User: A tryptophan sits among lysine, arginine and tyrosine side chains on the helical face of my target, a GNAT-family acetyltransferase from an unclassified Klosneuvirinae virus. I have an 81-residue minibinder aimed at that site.

Target sequence: MYNISKLRKWDYTRGYLQLLNQLDEPNNNRTHVISYEKFRRQYNKLTSNIFVMRDKNKVIASGSIFIEKKFTHNLGSVGHIEDIVVDKNYRKEGLGKQILDKLINYAKGNGCYEVVSNCTEKNIRFYKKCRFIRKETKMVYKIKD

Starting binder: SLEEIDKQFSRAIQLIGKIRLALFAILGKTEARIKAAEKKGKKADPKDVKKAKKLIKLIAKLDAIAEALSLAQDELEKIMS

Co-folded model of the target and the binder:
């Protein structure tokens, strides 16, 4: 069993960006080309909460949640889950569900009335097994190619 | 300037990351040889076992240094703010 805790700046040297490169995105070239200077600046600006699992200092799983405060739903809040990834050598151990459960509990502790995620079609079954229901369609306006 | 010093901290941490990645690749090859011997029911080469143990200790030291540098950089940035 692996502890789940927040991402630290020194996770840069412990494989965090290499893990993110395993996200299911076509033409992803962002792995080790991001300098620590750029990583640190972005880390200091984060409005999301990033949680990771580590095996002997190696980052092996990650997930992110952003808490949106709203005026609707009687000043409600929504948790937005993004970027759940498990190292390919650690899959089929249920780590994705463990990260997801941590993020859901975090949202509950922050007064969220629901938690949402945008996922690719290949991940729909994972979320349905975690008691998510499919709802609404994502529309995208691209600013950059 | 303090900004130049801050950039040097970032460069040092990035360099440690590159060194760690290279050492981890060497450790991975060494561990593969040990695992191959064990799969055949044989005792692993003592040189490989010793090398792997030393590499693990070295990587742990680099991890501690990177963490310490990051914490020191946080203190520098408090001075800058």
């Amino acid at each position: 069993m692996y502890n789940i805790s927040k991402l630290r700046k020194w996770d840069y040297t412990r494989g965090y960006l290499q893990l993110l490169n395993q996200l299911d995105e076509p033409n992803n070239n962002r792995t080790h080309v991001i300098s620590y200077e750029k990583f640190r600046r972005q880390y200091n600006k984060l409005t999301s909460n990033i949680f990771v699992m580590r095996d002997k200092n190696k980052v092996i799983a990650s997930g992110s949640i952003f808490i949106e405060k709203k005026f609707t739903h009687n000043l409600g809040s929504v948790g937005h889950i993004e970027d759940i990834v498990v190292d390919k050598n650690y899959r089929k151990e249920g780590l994705g569900k463990q990260i997801l459960d941590k993020l859901i509990n975090y949202a509950k502790g922050n007064g969220c009335y629901e938690v949402v995620s945008n996922c690719t079609e290949k991940n729909i079954r994972f979320y349905k097994k975690c008691r998510f229901i499919r709802k609404e369609t994502k529309m995208v306006y691209k600013i950059k190619d | 300037s303090l900004e130049e010093i801050d950039k040097q901290f970032s460069r040092a941490i990035q360099l440690i990351g590159k060194i760690r990645l290279a050492l981890f690749a060497i450790l991975g090859k060494t561990e593969a040889r040990i695992k191959a011997a064990e799969k055949k029911g044989k005792k692993a080469d003592p040189k490989d076992v010793k090398k792997a143990k030393k590499l693990i200790k070295l990587i742990a030291k680099l991890d501690a240094i990177a963490e310490a540098l990051s914490l020191a950089q946080d203190e520098l940035e408090k001075i800058m703010s």

How do the two meet?

Expert: Binder helix 1 runs past the target's Thr13, Ser35, Tyr36, Glu37 and Lys58. Helix 2 covers the target's Trp10 and presents acidic side chains to its Lys9, Arg14 and Arg40. All structures and effects on binding described here are computed, not measured.

User: Take D63I first. Binder Asp63 rests against target Arg14, hydrogen-bonds to it through the backbone, and also bonds to target Asn57.

Expert: This mutant scores below the starting design, and the prediction cannot place it on the target with confidence. Isoleucine's side chain makes no hydrogen bonds, so it probably suits these polar neighbors badly.

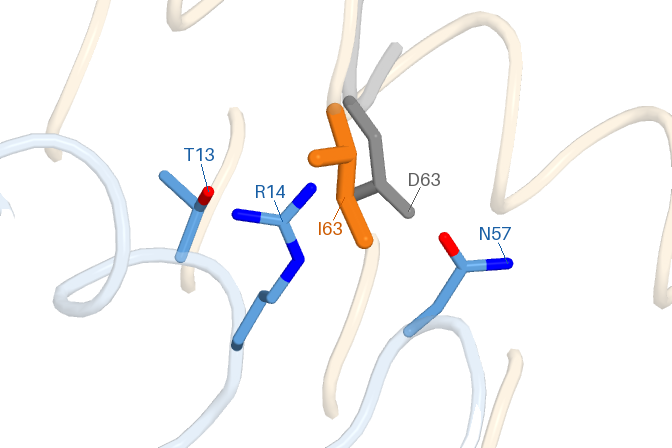
D63I beside target Thr13, Arg14 and Asn57, with the old side chain gray, the new one orange and target residues blue. Here and below, any dashes link polar atoms that lie close in one sampled model; a bond that most other predictions lack is treated as absent in the text.

User: What about E67K? Binder Glu67 lies against target Trp10 and forms a salt bridge with target Arg14.

Expert: It is a better predicted binder and becomes the best design so far. Lys67 keeps the tryptophan contact but gives up the salt bridge. Lysine can lie favorably along an aromatic ring, though the contacts alone don't explain the gain.

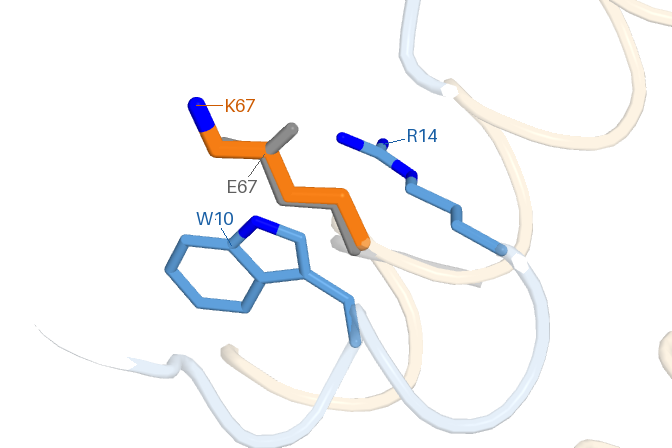
E67K with target Trp10 and Arg14.

User: Now L71S with Q73Y. Binder Leu71 touches target Trp10, while Gln73 leans on target Arg40 and hydrogen-bonds to it.

Expert: The pair scores below the best design so far. Ser71 makes no lasting contact, and Tyr73 lies against target Tyr36 and Arg40 without the hydrogen bond. Binder Asp6 also comes near the like-charged target Glu37. Uncovering the tryptophan is a plausible cost, but neither swap is isolated.

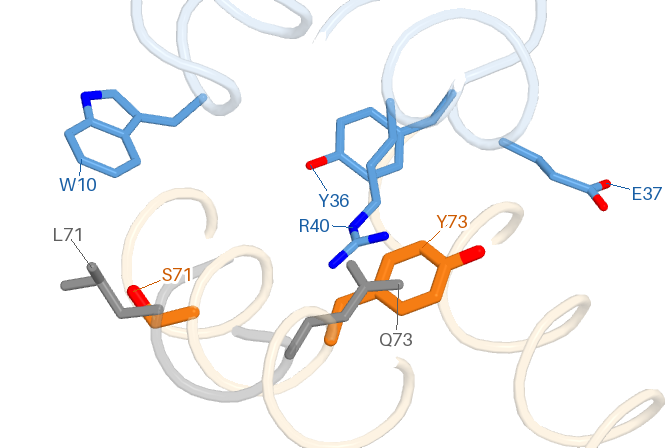
Q73Y and L71S with target Trp10, Tyr36, Glu37 and Arg40.

User: Binder Asp74 forms salt bridges with target Lys9 and Arg40. What does D74N do?

Expert: It gives a poorer predicted binder. Asn74 keeps only a hydrogen bond to Lys9, and binder Gln73 loses its bond to Arg40. New salt bridges from binder Asp6 and Glu77 apparently cannot replace a negative charge set between the two basic residues.

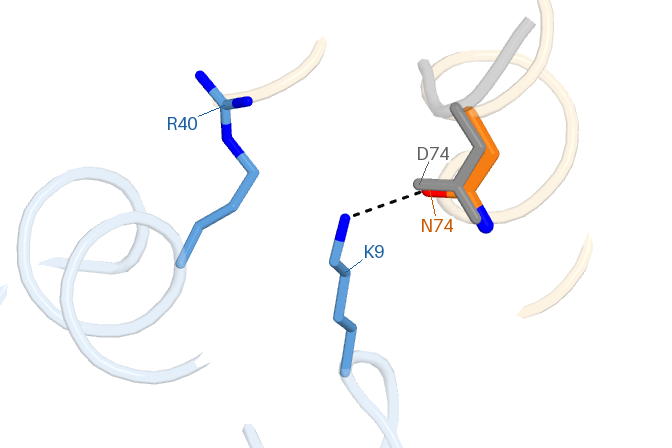
D74N with target Lys9 and Arg40.

User: And R20M? Binder Arg20 hydrogen-bonds to the backbone of target Thr13 and presses against target Arg14.

Expert: This one scores above the best design so far and takes its place, with Lys67 retained. Met20 rests on Thr13, binder Leu21 reaches target Gln18, and binder Phe24 gains target Arg14 and Asn57, although some other contacts go. Removing a positive charge beside Arg14 probably lets helix 1 settle closer.

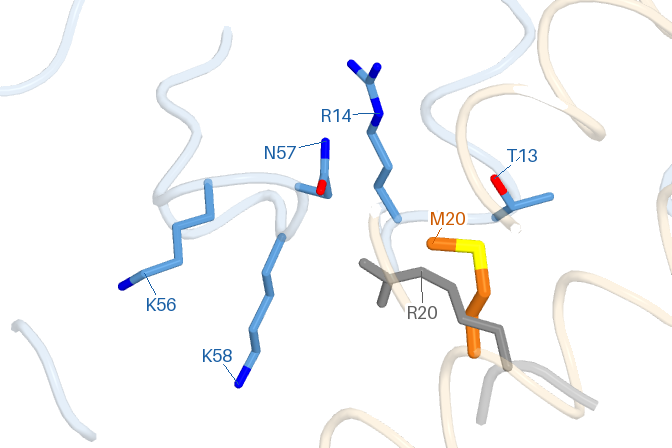
R20M with target Thr13, Arg14, Lys56, Asn57 and Lys58.

User: Binder Ile13 sits against target Tyr36. How does I13L compare?

Expert: It scores about level, so Ile13 stays. Leucine makes the same contact, suggesting that either branched hydrophobic side chain suits this ring.

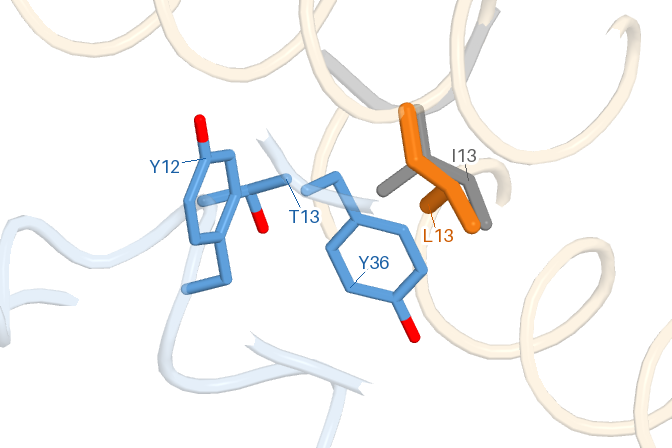
I13L with target Tyr12, Thr13 and Tyr36.

User: Consider L21V with D63Q. Binder Leu21 touches target Gln18, and Asp63 now has a salt bridge to target Arg14 and rests on Asn57.

Expert: Predicted binding is essentially unchanged, and neither swap is kept. Val21 still reaches Gln18. Gln63 lies against Arg14 and Asn57 and hydrogen-bonds to target Thr13 and the Trp10 backbone, which may offset the lost salt bridge in this mutant.

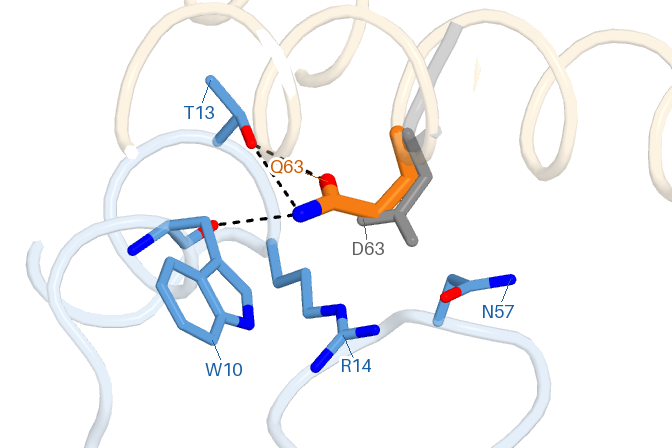
D63Q with target Trp10, Thr13, Arg14 and Asn57.

User: What happens with L21S and F24E? Besides Leu21 on target Gln18, binder Phe24 lies against target Arg14, Asn57 and Lys58.

Expert: The mutant is a poorer predicted binder. Neither new residue holds a contact, and binder Ile56 loses target Lys56. Glutamate finds no salt bridge despite the positive charges nearby, so this patch seems to favor nonpolar bulk, though the two effects can't be separated.

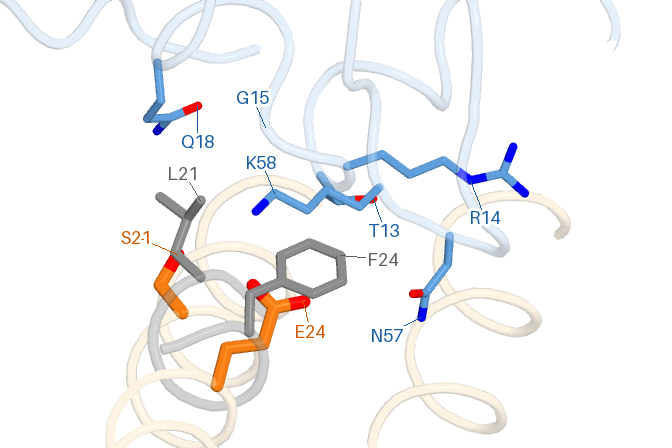
F24E and L21S with target Arg14, Gln18, Asn57 and Lys58.

User: Binder Ala64 has no stable contact with the target. What of A64K?

Expert: It scores much the same and is not adopted. Lysine makes no stable contact either, as expected for a position away from the interface.

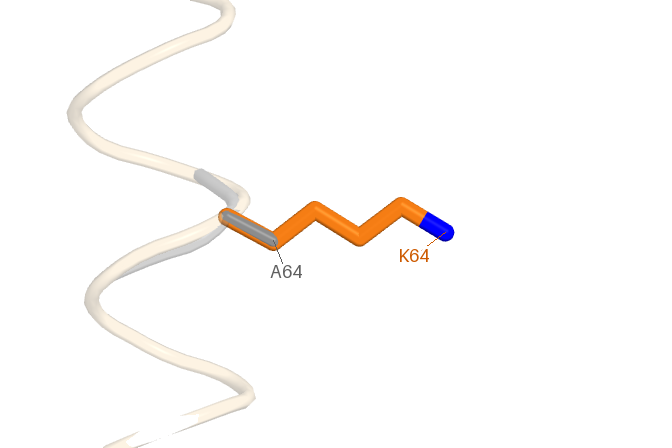
A64K, with no target residue near enough to be drawn.

User: Next, D63E with E77D. Binder Asp63 pairs with target Arg14, and Glu77 with target Arg40.

Expert: Together they score below the best design so far. Both salt bridges survive, while binder Ser10 loses target Glu37 and binder Ile16 gains target Thr13. The contacts give no clear cause, but altered side-chain lengths may make the charge pairs fit less comfortably.

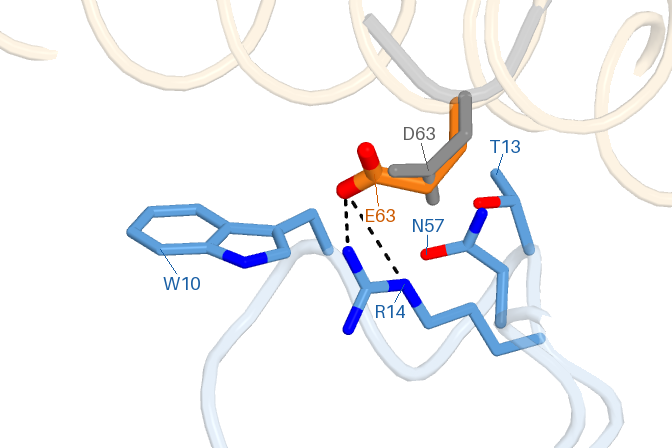
D63E with target Trp10, Thr13, Arg14 and Asn57.

User: How about I16V with A22P? Binder Ile16 only grazes target Thr13, and Ala22 has no regular target contact.

Expert: The result is a better predicted binder, so both swaps join Lys67 and Met20 in the best design so far. Val16 still only grazes Thr13, and Pro22 has no regular contact, so the interface offers no explanation. Proline usually strains or bends a helix and might adjust helix 1, but neither swap can be credited alone.

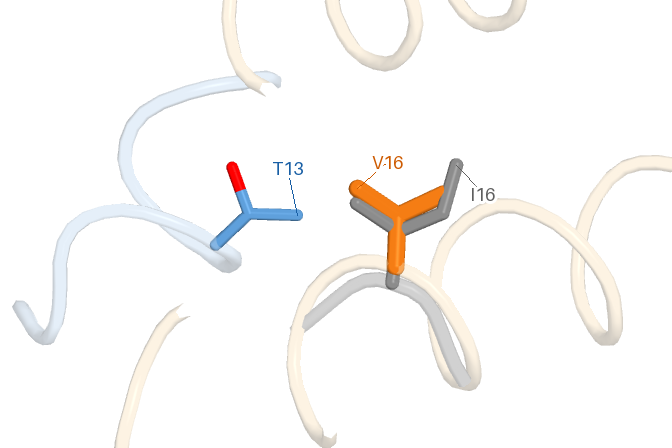
I16V with target Thr13.

User: Binder Gly17 just brushes target Thr13. What does G17Y do?

Expert: It scores far below the best design so far. Tyr17 lies against target Tyr12 and Thr13 and hydrogen-bonds to Gln18, but binder Glu31 loses its salt bridge to target Lys56. The ring probably wedges helix 1 out of position, outweighing its added contacts.

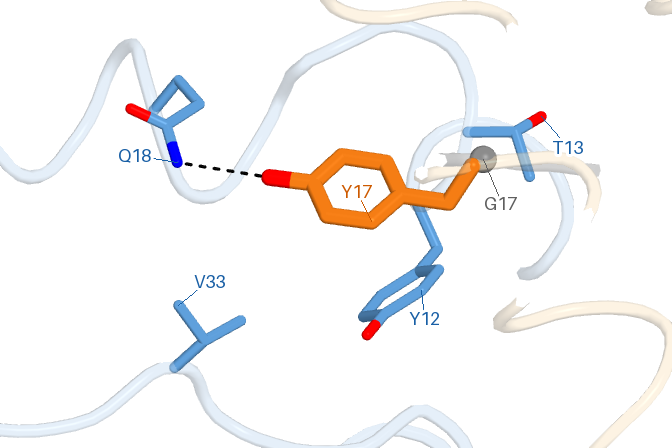
G17Y with target Tyr12, Thr13, Gln18 and Val33.

User: And I59Y? Binder Ile59 lightly touches target Lys56 and Asn57.

Expert: That makes a poorer predicted binder. Tyr59 has only glancing contacts. Binder Asp63 gains a hydrogen bond to Asn57, but binder Phe24 loses both Asn57 and target Arg14, suggesting that tyrosine crowds it out.

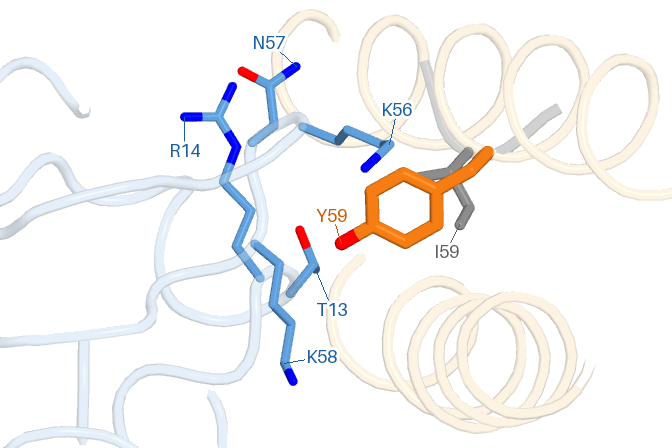
I59Y with target Thr13, Arg14, Lys56, Asn57 and Lys58.

User: Suppose I59Y comes with K7H. Binder Lys7 only skims target Glu37.

Expert: The combination also scores below the best design so far. His7 hydrogen-bonds to Glu37, yet binder Phe24 loses the same two contacts. That repetition points to Tyr59 as the likely problem.

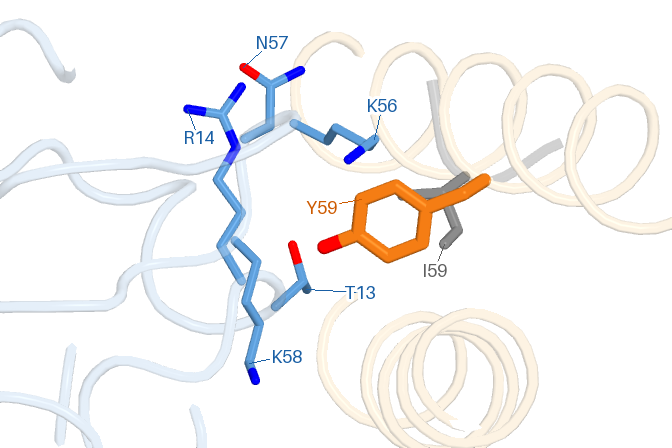
I59Y, in the mutant also carrying K7H, with target Arg14, Lys56, Asn57 and Lys58.

User: What about S70R with D74M? Binder Ser70 sits lightly among target Lys9, Trp10, Tyr36 and Arg40, and Asp74 bridges Lys9 and Arg40.

Expert: This is a far poorer predicted binder, with no reliable placement on the target. The swaps remove an acid and put a bulky positive residue into a tight, already positive spot. Both could contribute, and D74N has already suggested that the acid matters.

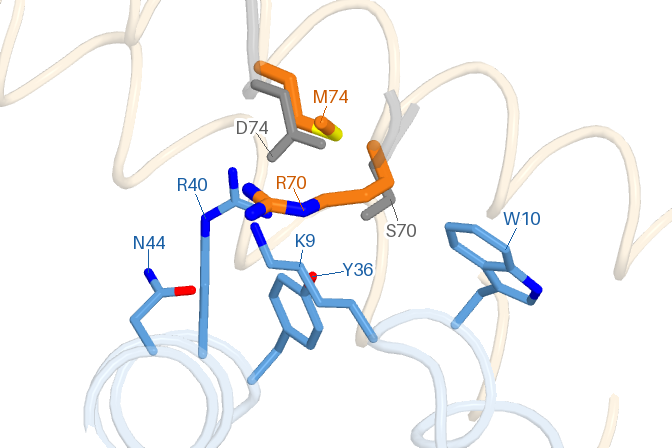
S70R and D74M, laid onto the earlier design's pose, with target Lys9, Trp10, Tyr36 and Arg40.

User: Now F24G with E77Q. Binder Phe24 covers target Arg14, Asn57 and Lys58, and Glu77 pairs with target Arg40.

Expert: The mutant falls far below the best design so far. Gly24 holds no contact and Gln77 scarcely reaches Arg40, which picks up binder Asp6 instead. Losing both the ring and the charge probably loosens the two ends of the interface, in unknown proportions.

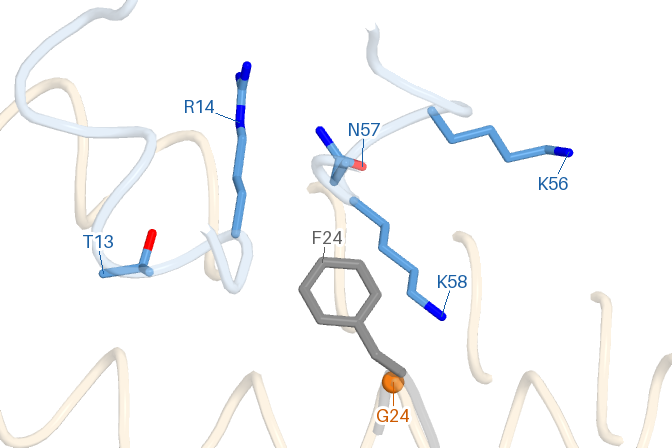
F24G with target Arg14, Asn57 and Lys58.

User: What does D63Q do on its own? Binder Asp63 still pairs with target Arg14 and touches Asn57.

Expert: Here it gives a far poorer predicted binder. Gln63 hydrogen-bonds to target Thr13 and Arg14 and still touches Asn57, but the salt bridge is gone. That loss may matter, yet the same swap was tolerated alongside L21V, before Val16 and Pro22 arrived. Its cost seems to depend on the surrounding sequence, in a way the contacts don't explain.

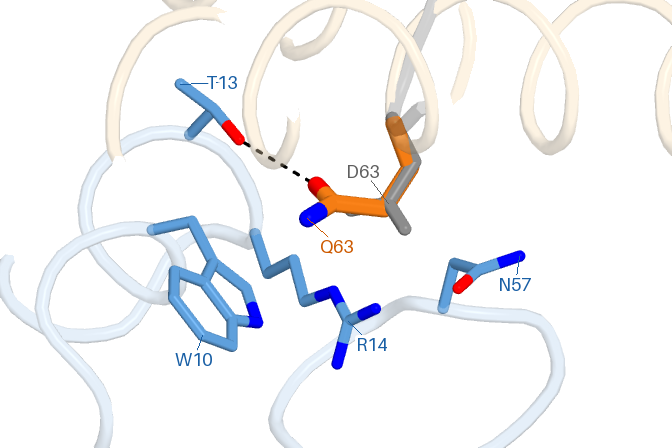
D63Q with target Trp10, Thr13, Arg14 and Asn57.

User: Take F24W with L71F. Binder Phe24 lies on target Arg14, Asn57 and Lys58, and Leu71 on target Trp10.

Expert: They score below the best design so far. Both keep those contacts, and Trp24 adds a hydrogen bond to the target's Thr13 backbone. One or both larger side chains may fit awkwardly, though the contacts show no obvious defect.

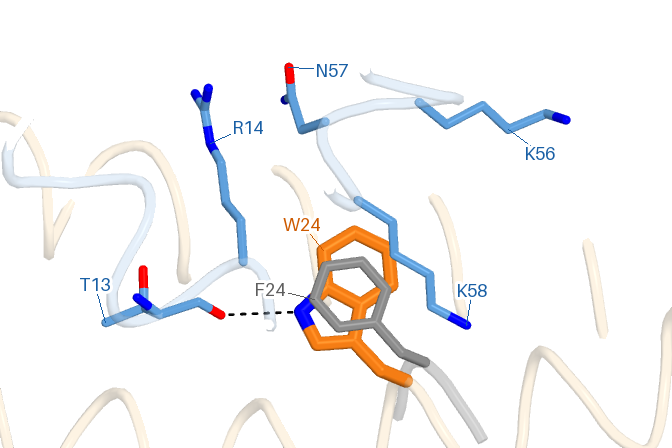
F24W with target Thr13, Arg14, Asn57 and Lys58.

User: And Q73Y with E77D? Binder Gln73 hydrogen-bonds to target Arg40, and Glu77 forms a salt bridge with it.

Expert: The pair scores on a par with the best design so far and is not kept. Tyr73 lies against target Tyr36 and Arg40, and Asp77 preserves the salt bridge. This hints that L71S and D63E were the costly swaps in the earlier pairs, although the backgrounds differ.

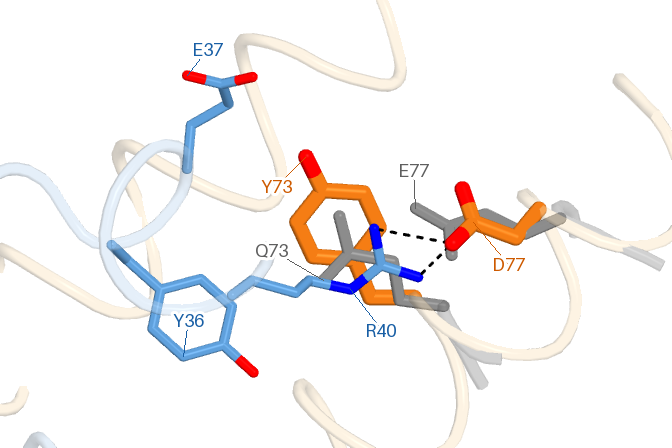
Q73Y and E77D with target Tyr36, Glu37 and Arg40.

User: Which design comes out best overall?

Expert: The one carrying I16V, R20M, A22P and E67K. It is a far better predicted binder than the start, with a confidently modelled interface.

Final binder: SLEEIDKQFSRAIQLVGKIMLPLFAILGKTEARIKAAEKKGKKADPKDVKKAKKLIKLIAKLDAIAKALSLAQDELEKIMS

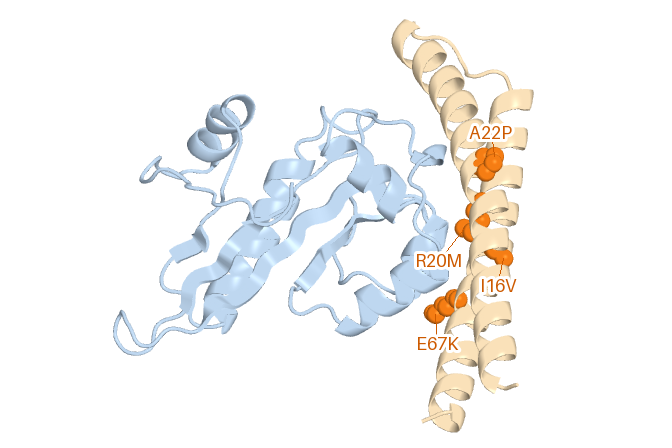
The final complex, with the target pale blue, the binder pale orange and side chains that differ from the start as orange spheres.

User: So what does this target want from a binder?

Expert: The predictions favor acids facing its basic residues: binder Asp74 between target Lys9 and Arg40, an acid at 77 for Arg40, and Asp63 beside Arg14. At binder position 67, however, they prefer lysine to glutamate, lying with Leu71 against target Trp10.

On helix 1 they favor nonpolar side chains: isoleucine or leucine at 13 against target Tyr36, Met20 on Thr13, leucine or perhaps valine at 21 on Gln18, and Phe24 across Arg14, Asn57 and Lys58. Binder Gln14, bonded to the target's Tyr36 backbone, and Glu31, paired with target Lys56, support the edges. Val16 and Pro22 are favored as a pair, for unclear reasons.

The predictions argue against bulk at binder positions 17 and 59, and probably 70. They also disfavor arginine at 20, neutralizing Asp74 or Asp63, and combinations that strip away Phe24 or Leu71, even when new contacts appear elsewhere.